# Swapping antibody side chains against a plant lipid-transfer protein

The target is non-specific lipid-transfer protein 2 from Arabidopsis thaliana: LMSCGTVNGNLAGCIAYLTRGAPLTQGCCNGVTNLKNMASTTPDRQQACRCLQSAAKAVGPGLNTARAAGLPSACKVNIPYKISASTNCNTVR

The starting binder is an antibody Fv: VH: QITLKESGPTLVKPTQTLTLTCTFSGFSLSTSGVGVSWIRQPPGKALEWLASILLLDMKLNNPSLKSRLTVTKDTSKNQVVLTMTNMDPVDTATYYCARMLFLRGGSLLMDVWGQGTLVTVSS VL: DIQMTQSPSSLSTSVGDRVTITCRASQGIKDDVAWYQQKPGKAPKLLIYAASNLQSGVASRFSGSGSGTDFTFTISSLQPEDVATYFCQQDFTFAATFGQGTKLEIK

Here is the predicted structure of the unmutated complex.
């Protein structure tokens, strides 16, 4: 099962975009793509979802929630759920 | 009152691994938007950010040093540990830990610093 | 990498004078600049964040301005306790980089 350390490591390049208003970089989107490709089973995808919610909590009040929710779309990566504190990760297929 | 204090060896030989501990009080790494950062300052030179750790083991590393750095935490002891491998005389510096905050509006601050510990790397 | 170039490298002036220190970023970084004071043998102290916001507990004689690539830090009336080295820092990326510092002395 995928670790949250691995999930967070792939998103490290996105922190400036998600918190500081920096432009979206190819390094960030490469990380999003890696995360999509590594989550190959339904349990992995559910775990990645939970890790992403936990990361959003760790960033806290500095998180741009609109950018977080739109990140897969902005990177042109098909992730079948929103990156949001409100997503029910148990429903992720 | 928020405090942080660095501890560990003050003299290290080249190629050895440096392990430094940051012991803090007055805040918790369980708090959203709070972390601990490691920063160093070679004598007479600019500060250089090394690594940060947040809630849930979220880790940020300086890309130029990432293969040499490991940062971990022990929440029960209010401690963060930095490990840096393959030390070289150019790594001689004062090493600081600092509280890191993510503020509303996206600001990233190191608002409270430890006193620092000088680490000398020589034969 | 975003480089922060500070000017001047040192400055000597009199109590009561206005002090101006500048910092230039190698690319646009919006207002993502912090300014620190570091006294000899001590850790840095955060003074200004987001280019112009005064940190809590910091004297009002300290101020900052700028956006994009050019940033200014000002002490409106220098006091004896302001003898220190001052650093700018970009936080536009998580890989923070710092200016080389400006050493401020009193004549």
């Amino acid at each position: 099962l995928m670790s949250c350390g691995t999930v967070n490591g792939n998103l490290a390049g996105c922190i400036a975009y998600l918190t500081r208003g920096a432009p979206l970089t190819q390094g960030c989107c490469n990380g999003v793509t890696n995360l999509k490709n590594m989550a190959s089973t339904t349990p992995d995808r559910q775990q990645a979802c939970r890790c992403l919610q936990s990361a959003a909590k760790a960033v806290g009040p500095g998180l741009n929630t609109a950018r977080a929710a739109g990140l897969p779309s902005a990177c042109k990566v098909n992730i079948p759920y929103k990156i949001s504190a409100s997503t029910n990760c148990n429903t992720v297929r | 009152q928020i405090t942080l204090k660095e501890s560990g060896p003050t003299l290290v030989k080249p190629t050895q691994t440096l392990t430094l501990t940051c012991t803090f009080s007055g805040f918790s790494l369980s708090t959203s938007g709070v972390g601990v950062s490691w920063i160093r300052q070679p004598p007479g030179k600019a500060l250089e950010w090394l690594a940060s750790i947040l809630l849930l083991d979220m880790k940020l590393n300086n890309p130029s040093l990432k293969s040499r750095l490991t940062v971990t935490k022990d929440t029960s002891k209010n401690q963060v540990v930095l490990t840096m491998t393959n030390m070289d005389p150019v790594d001689t510096a004062t090493y600081y830990c600092a509280r890191m905050l993510f503020l509303r509006g996206g600001s990233l601050l190191m608002d409270v610093w430890g006193q620092g510990t000088l680490v000398t790397v020589s034969s | 990498d975003i480089q922060m170039t500070q000017s001047p490298s040192s400055l000597s002036t009199s109590v009561g004078d206005r002090v101006t220190i500048t910092c230039r970023a190698s690319q646009g970084i919006k207002d993502d600049v912090a300014w620190y004071q570091q006294k000899p043998g001590k850790a840095p102290k955060l003074l200004i964040y987001a280019a112009s916001n005064l940190q809590s507990g910091v004297a009002s004689r300290f101020s900052g301005s700028g956006s994009g690539t050019d940033f200014t830090f000002t002490i409106s009336s220098l006091q004896p306790e302001d003898v220190a080295t001052y650093f700018c820092q970009q936080d536009f990326t998580f890989a923070a980089t710092f200016g080389q510092g400006t050493k401020l002395e009193i004549k």

The site on the target takes in two helical stretches, one from Asn8 to Arg20 and another from Ser54 to Val59, plus the loops that follow them, Gly21 to Pro23 and Gly60 to Gly62. Binder residues carry H: for the heavy chain or L: for the light chain and are numbered sequentially along each. Target residues have no prefix.

Every structure and outcome here is computed, and none has been confirmed by experiment. Each mutant is built from the working design, the best so far, and compared with it. At first that is the starting Fv, which has no reliable predicted position on the target.

## H:Leu56Ile, H:Arg104Glu and H:Ser107Gly

How is predicted binding affected by these swaps?

Prediction: It isn't, really. Reshaping a hydrophobic side chain in CDR-H2, while reversing a charge and adding flexibility in CDR-H3, leaves the Fv without a dependable pose. The swaps are dropped.

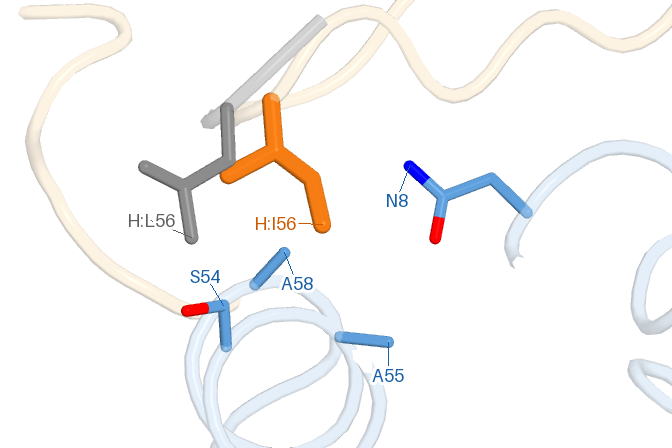
H:Leu56Ile, with the old side chain in gray, the new one in orange, and target Asn8, Ser54, Ala55 and Ala58 in blue. In every panel, a dashed line is a polar contact in that particular model; the discussion ignores those that don't recur across predictions.

## H:Phe102Leu and L:Val33Leu

Is this pair a gain in modelled affinity?

Prediction: No, affinity is unchanged. CDR-H3 loses an aromatic ring and CDR-L1 gains a carbon, but the placement stays too uncertain to interpret. Neither swap is kept.

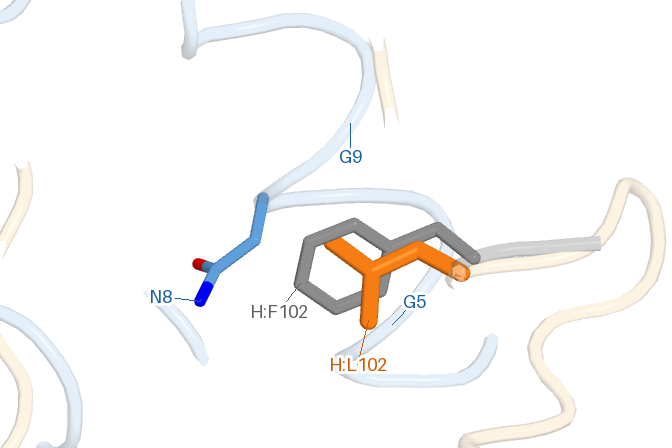
H:Phe102Leu with target Gly5, Asn8 and Gly9, the old binder overlaid on the new pose.

## H:Phe102Leu and L:Phe92Tyr

Are these swaps expected to make the Fv less effective at binding?

Prediction: No, it fares just as poorly as before. Pairing the same leucine with an added hydroxyl in CDR-L3 yields no trustworthy contacts, so the starting design stays.

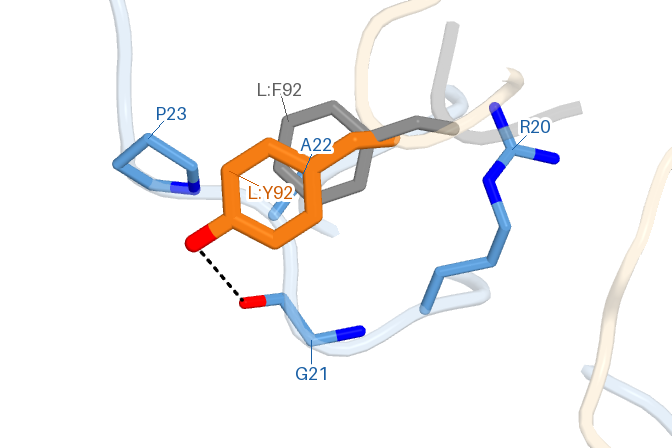
L:Phe92Tyr with target Arg20, Gly21, Ala22 and Pro23.

## H:Gly33Thr, H:Arg104Tyr and L:Lys30Trp

Is computed binding better after this trio, or not?

Prediction: Not better; unchanged. Two positive charges give way to aromatics, and a glycine gains a side chain. The extra packing surface fails to settle the Fv, and the mutant is set aside.

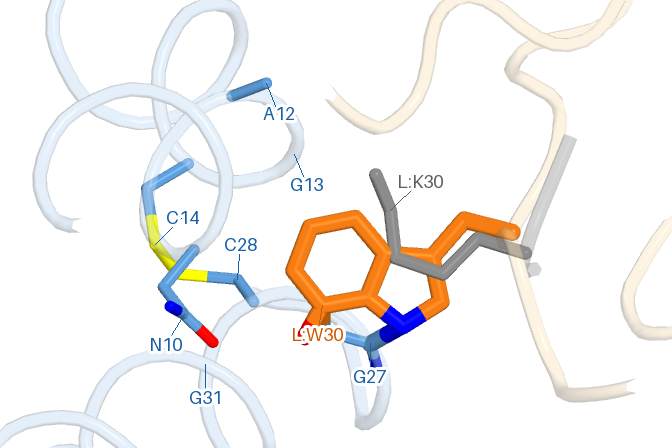
L:Lys30Trp with target residues including Ala12, Gly13, Cys14 and Cys28, the old binder overlaid on the new pose.

## H:Met58Ile, H:Ser107Tyr and L:Phe92Leu

How does predicted binding respond to this combination?

Prediction: It doesn't, really. CDR-H2 gains a branched side chain, CDR-H3 gains a ring and CDR-L3 loses one. No convincing complex emerges, and nothing carries forward.

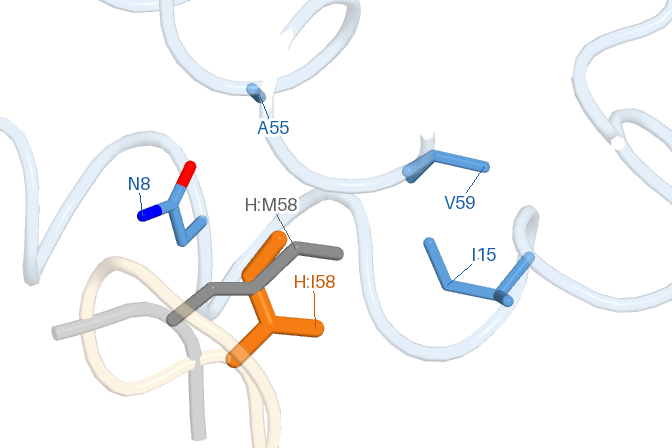
H:Met58Ile with target Asn8, Ile15, Ala55 and Val59.

## H:Ser107Tyr, H:Leu108Tyr and L:Lys30Tyr

Do three tyrosines bring a gain in expected affinity?

Prediction: No, affinity is unchanged. Tyrosine is common in antibody interfaces because it can both pack and hydrogen bond, yet this set leaves the pose unresolved and is discarded.

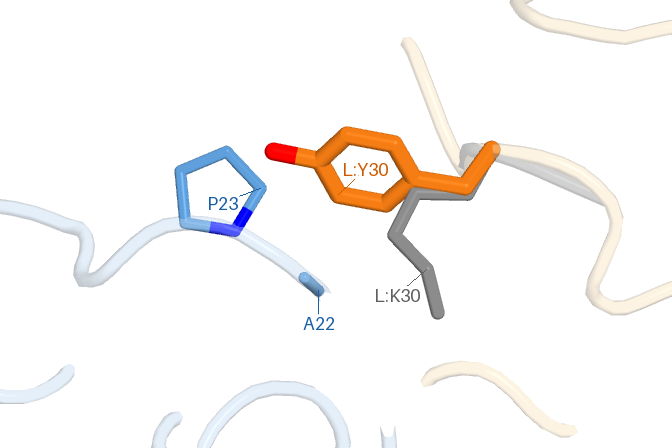
L:Lys30Tyr with target Ala22 and Pro23, the old binder overlaid on the new pose.

## H:Ser32Tyr, H:Leu103Thr and H:Gly106Tyr

Do these swaps render the modelled binder less effective?

Prediction: No, it is equally poor. With two more rings and a polar threonine in the heavy-chain loops, the Fv still has no clear placement. The starting sequence remains the working design.

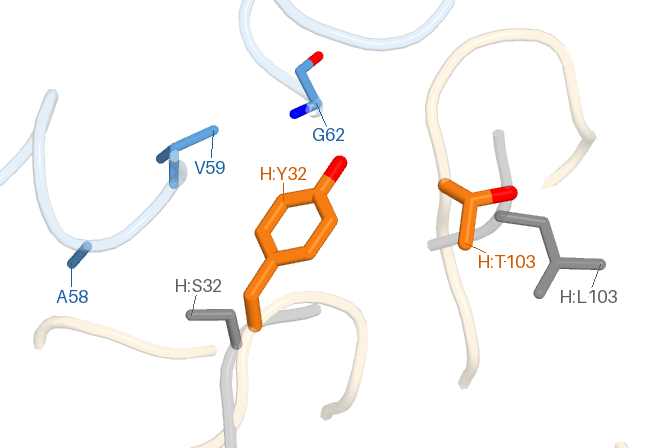
H:Ser32Tyr and H:Leu103Thr with target Ala58, Val59 and Gly62, the old binder overlaid on the new pose.

## H:Met58Ile, L:Asp32Phe and L:Ala95Pro

Is predicted binding better after these changes, or not?

Prediction: Better, yes. A credible pose appears, with H:Ile58 resting against target Asn8 and Ala55, and L:Phe32 against Arg20. L:Pro95 makes no consistent contact, though proline may stiffen CDR-L3.

An aromatic ring can lie along arginine's long side chain and flat, charged tip, which makes L:Phe32 a plausible contributor. H:Met58Ile did not help in its earlier combination, but the credit cannot be divided here. All three swaps enter the working design.

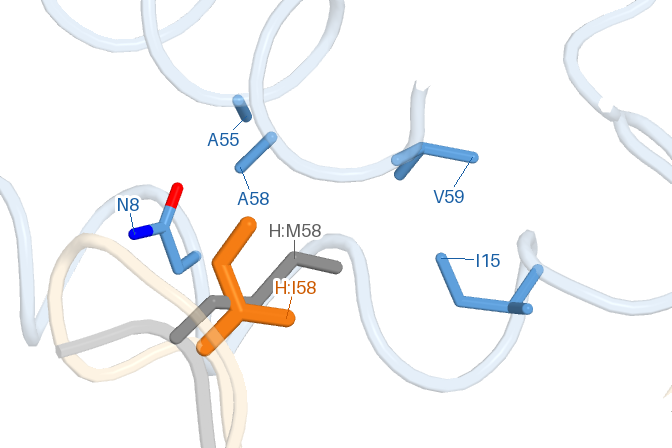
H:Met58Ile with target Asn8, Ile15, Ala55, Ala58 and Val59.

## H:Leu60Phe, H:Leu108Trp and L:Phe92Ser

How is modelled binding affected by this set?

Prediction: Negatively. In the working design, H:Leu60 touches target Ala12 and Ile15, H:Leu108 touches Arg20, and L:Phe92 lies along Arg20 through Pro23. The mutant has no reliable pose. The enlarged heavy-chain residues may crowd the helix, or serine may be too small to cover the loop. All three swaps are rejected.

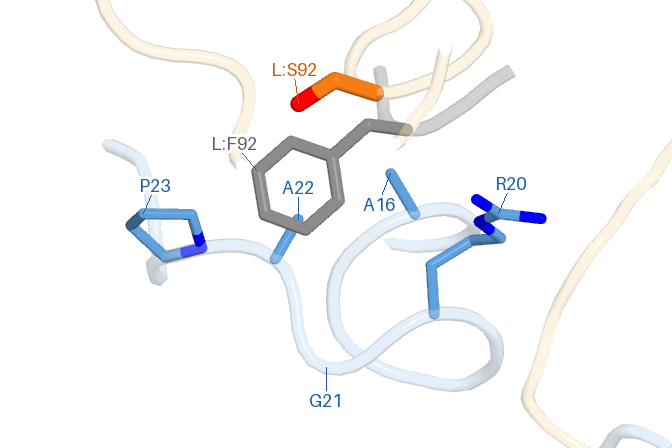
L:Phe92Ser with target Ala16 and Arg20 through Pro23.

## H:Leu108Tyr

Is this predicted to be a gain-of-affinity swap?

Prediction: No, it reduces affinity. H:Leu108 sits against target Arg20, and replacing it with tyrosine is enough to make the pose uncertain. The space here may suit a compact aliphatic side chain better than a longer ring with a polar tip. Leucine stays.

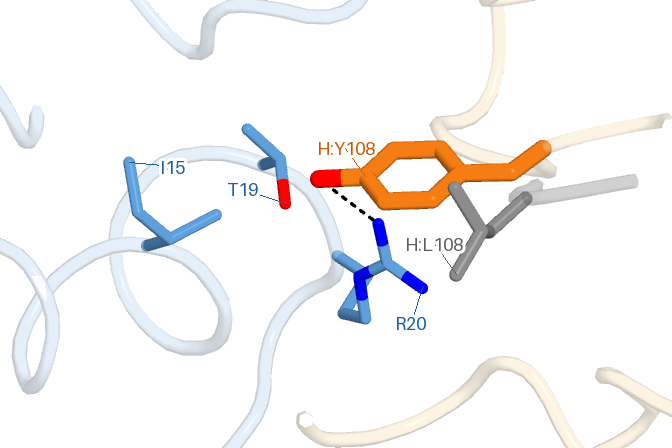
H:Leu108Tyr with target Ile15, Thr19 and Arg20.

## H:Ile58Ser and H:Leu108Tyr

Is this pair expected to leave the Fv less effective at binding?

Prediction: Yes, less effective. The placement becomes unreliable again. Serine offers less surface than H:Ile58 for packing against target Asn8 and Ala55, but the tyrosine is already harmful alone, so serine's own effect is unknown. The working design stands.

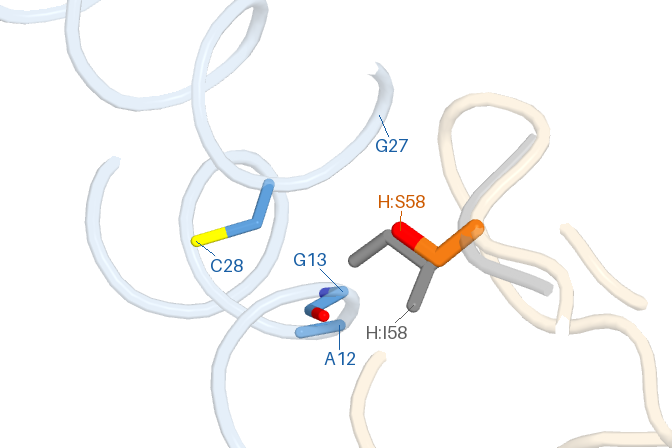
H:Ile58Ser with target Ala12, Gly13, Gly27 and Cys28, the old binder overlaid on the new pose.

## H:Leu55Met, H:Ile58Met and L:Phe32Tyr

Is computed binding better with these swaps, or not?

Prediction: Better, yes, by a wide margin. H:Met55 keeps leucine's contact with target Ala58 and also reaches Val59. H:Met58, the starting residue restored, holds Asn8 but gives up Ala55. L:Tyr32 lies against Arg20, as phenylalanine did.

Nearby, H:Leu56 shifts from Ser54 to Ala55, and L:Lys30 gains a hydrogen bond to the Arg20 backbone. H:Leu60 loses Ile15 and L:Phe94 loses Arg20. Flexible methionines may adapt well to the helices, and tyrosine adds polarity beside a charged residue, but no single cause is isolated. All three swaps are kept.

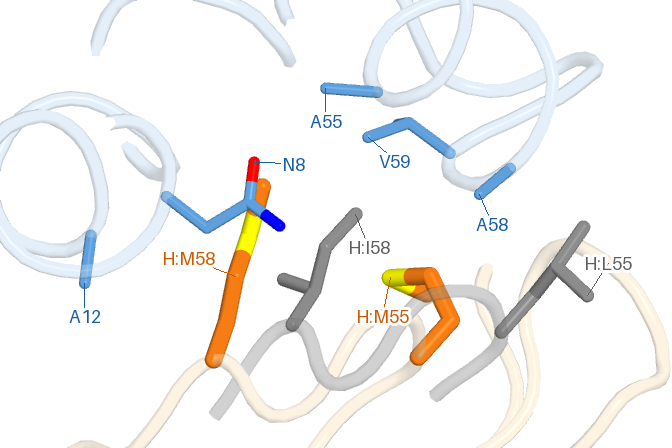
H:Ile58Met and H:Leu55Met with target Asn8, Ala12, Ala55, Ala58 and Val59.

## H:Met58Ile and L:Tyr32Asp

How is predicted binding affected by these two swaps?

Prediction: Very negatively. The working design sets H:Met58 against target Asn8 and L:Tyr32 against Arg20, whereas the mutant cannot be placed with confidence. H:Ile58 has already appeared in a credible pose, so suspicion falls mainly on the aspartate. Both swaps are dropped.

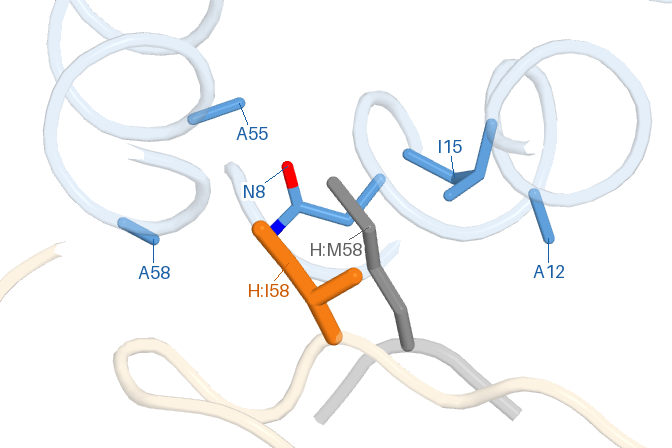
H:Met58Ile with target Asn8, Ala12, Ile15, Ala55 and Ala58.

## L:Tyr32Asp

Does this swap alone bring a gain in modelled affinity?

Prediction: No, it sharply reduces affinity. Replacing the ring that lies against target Arg20 costs the Fv its dependable pose, even with H:Met58 intact. Aspartate looks like a natural partner for arginine, but this position appears to need a broad packing surface more than an opposite charge. Tyrosine stays.

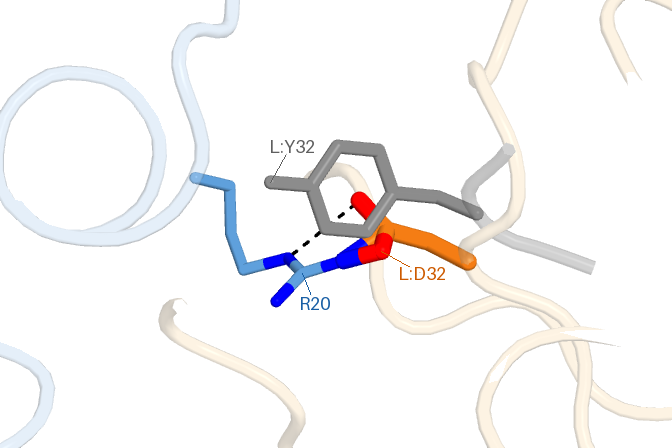
L:Tyr32Asp with target Arg20.

## L:Asn53Ser and L:Asp91Gln

Are these swaps predicted to make the binder less effective?

Prediction: No, slightly more effective. Neither L:Asn53 nor its replacement touches the target consistently. L:Gln91 hydrogen bonds to Arg20 through its own backbone, just as aspartate did, so the direct contacts do not explain the gain.

The heavy chain adjusts: H:Leu54 picks up Ala58 as H:Ser32 loses it, and H:Met55 trades Val59 for Lys57. H:Leu56 regains Ser54 but loses a backbone hydrogen bond to Asn8. Both swaps join the working design.

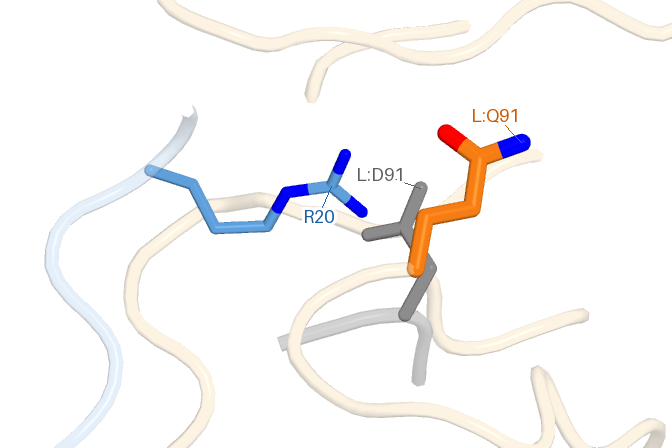
L:Asp91Gln with target Arg20.

## H:Leu54Met, H:Gly106Tyr and L:Phe92Met

Is expected binding better after this trio, or not?

Prediction: It is far worse. H:Met54 still meets target Ala58, but H:Tyr106 replaces glycine's backbone hydrogen bond to Arg20 with packing. Where L:Phe92 covered Arg20 through Pro23, methionine only grazes Ala16, Arg20, Ala22 and Pro23.

New backbone hydrogen bonds link H:Gly33 to Val59, and H:Gly105 and H:Ser107 to Arg20. Meanwhile H:Met55 loses Lys57, and both H:Met58 and H:Leu60 lose Ile15. The lost packing may outweigh the added bonds, though no one swap can be blamed. None is kept.

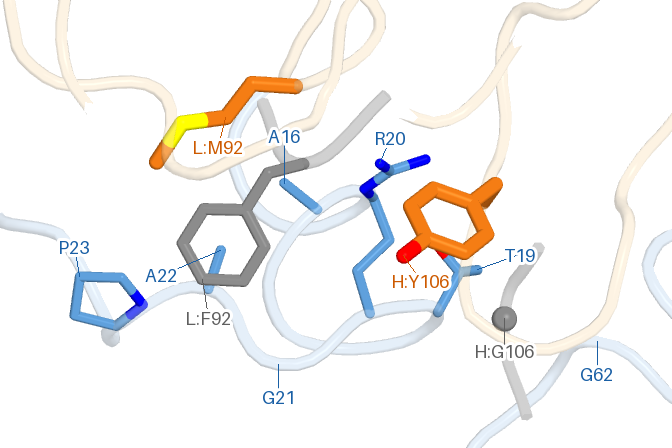
L:Phe92Met and H:Gly106Tyr with target Ala16, Thr19 through Pro23, and Gly62.

## H:Leu56Ile, H:Met58Phe and L:Tyr32Asp

How does computed binding respond to these changes?

Prediction: Very negatively. H:Ile56 keeps target Ser54 and adds Ala58. H:Phe58 retains the contacts methionine now has with Asn8, Ile15 and Ala55, but loses Ala58. Elsewhere, H:Leu60 leaves Ile15, and the L:Phe92 backbone gains a hydrogen bond to Arg20.

This time the pose survives and L:Asp32 still touches Arg20. Given its earlier effect alone, aspartate is the likeliest cause, which suggests that touching the arginine is no substitute for covering it with a ring. The mutant is discarded.

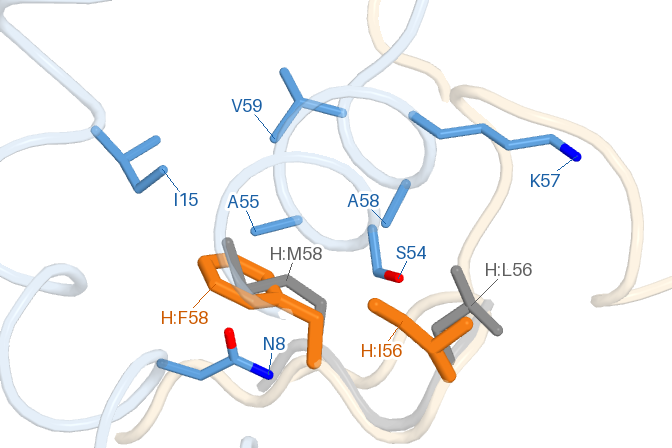
H:Met58Phe and H:Leu56Ile with target residues including Asn8, Ile15, Ser54, Ala55 and Ala58.

## L:Ala96Leu

Is this a predicted gain-of-affinity swap?

Prediction: Yes, affinity improves slightly. Neither alanine nor leucine has a lasting contact with the target, so the interface offers no direct explanation. The larger side chain might support CDR-L3 or its packing against the heavy chain. The swap is kept.

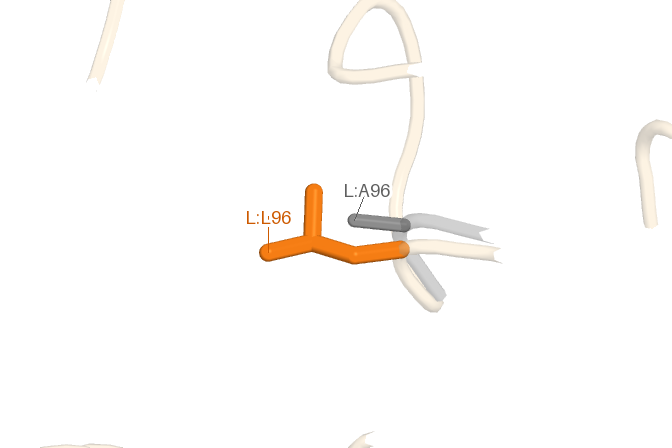
L:Ala96Leu, with no target residue near enough to draw.

## The resulting design

The L:Ala96Leu mutant is the best design overall. Its predicted binding is far better than that of the starting Fv, although confidence in the modelled interface is only moderate. It differs from the start by H:Leu55Met, L:Asp32Tyr, L:Asn53Ser, L:Asp91Gln, L:Ala95Pro and L:Ala96Leu.

Its sequence is: VH: QITLKESGPTLVKPTQTLTLTCTFSGFSLSTSGVGVSWIRQPPGKALEWLASILMLDMKLNNPSLKSRLTVTKDTSKNQVVLTMTNMDPVDTATYYCARMLFLRGGSLLMDVWGQGTLVTVSS VL: DIQMTQSPSSLSTSVGDRVTITCRASQGIKDYVAWYQQKPGKAPKLLIYAASSLQSGVASRFSGSGSGTDFTFTISSLQPEDVATYFCQQQFTFPLTFGQGTKLEIK

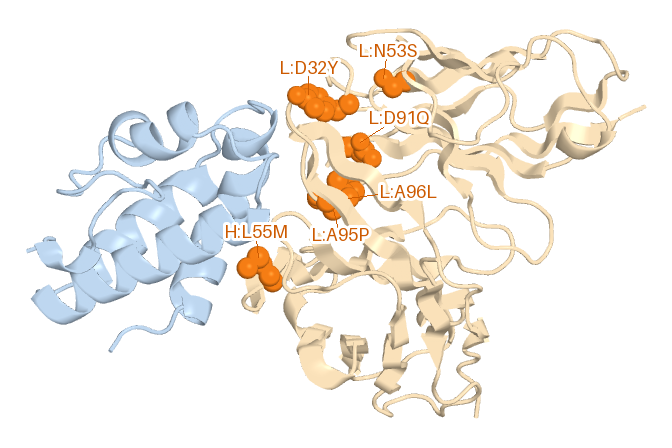
The whole final complex, with the target in pale blue, the binder in pale orange, and side chains that differ from the start as orange spheres.

## What this target wants from a binder

The predictions favor surrounding target Arg20 with aromatic packing and hydrogen bonds. The clearest evidence is for the ring of L:Tyr32, while L:Phe92 extends the cover along Gly21, Ala22 and Pro23. The backbones of H:Gly106 and L:Gln91 hydrogen bond to the arginine, and L:Lys30 bonds to its backbone.

On the helices, they favor aliphatic side chains from CDR-H2. H:Leu54, H:Met55 and H:Leu56 together cover Ser54, Lys57 and Ala58, while H:Met58 bridges from Asn8 and Ile15 to Ala55 and Ala58. H:Leu60 and L:Phe94 also meet Ile15. Around these, H:Phe102 touches Thr19, H:Arg104 touches Pro61, and H:Ser32 and H:Gly33 hydrogen bond to the target backbone at Lys57 and Ala58. Most of these roles are read from the modelled structure and were not tested singly. Away from direct contact, L:Leu96 gives a small predicted benefit.

The predictions argue most directly against L:Tyr32Asp and H:Leu108Tyr: neither an opposite charge nor a ring suits every position beside Arg20. Replacing L:Phe92 with a nonaromatic residue or enlarging H:Gly106 also looks risky, though that evidence comes only from combined swaps.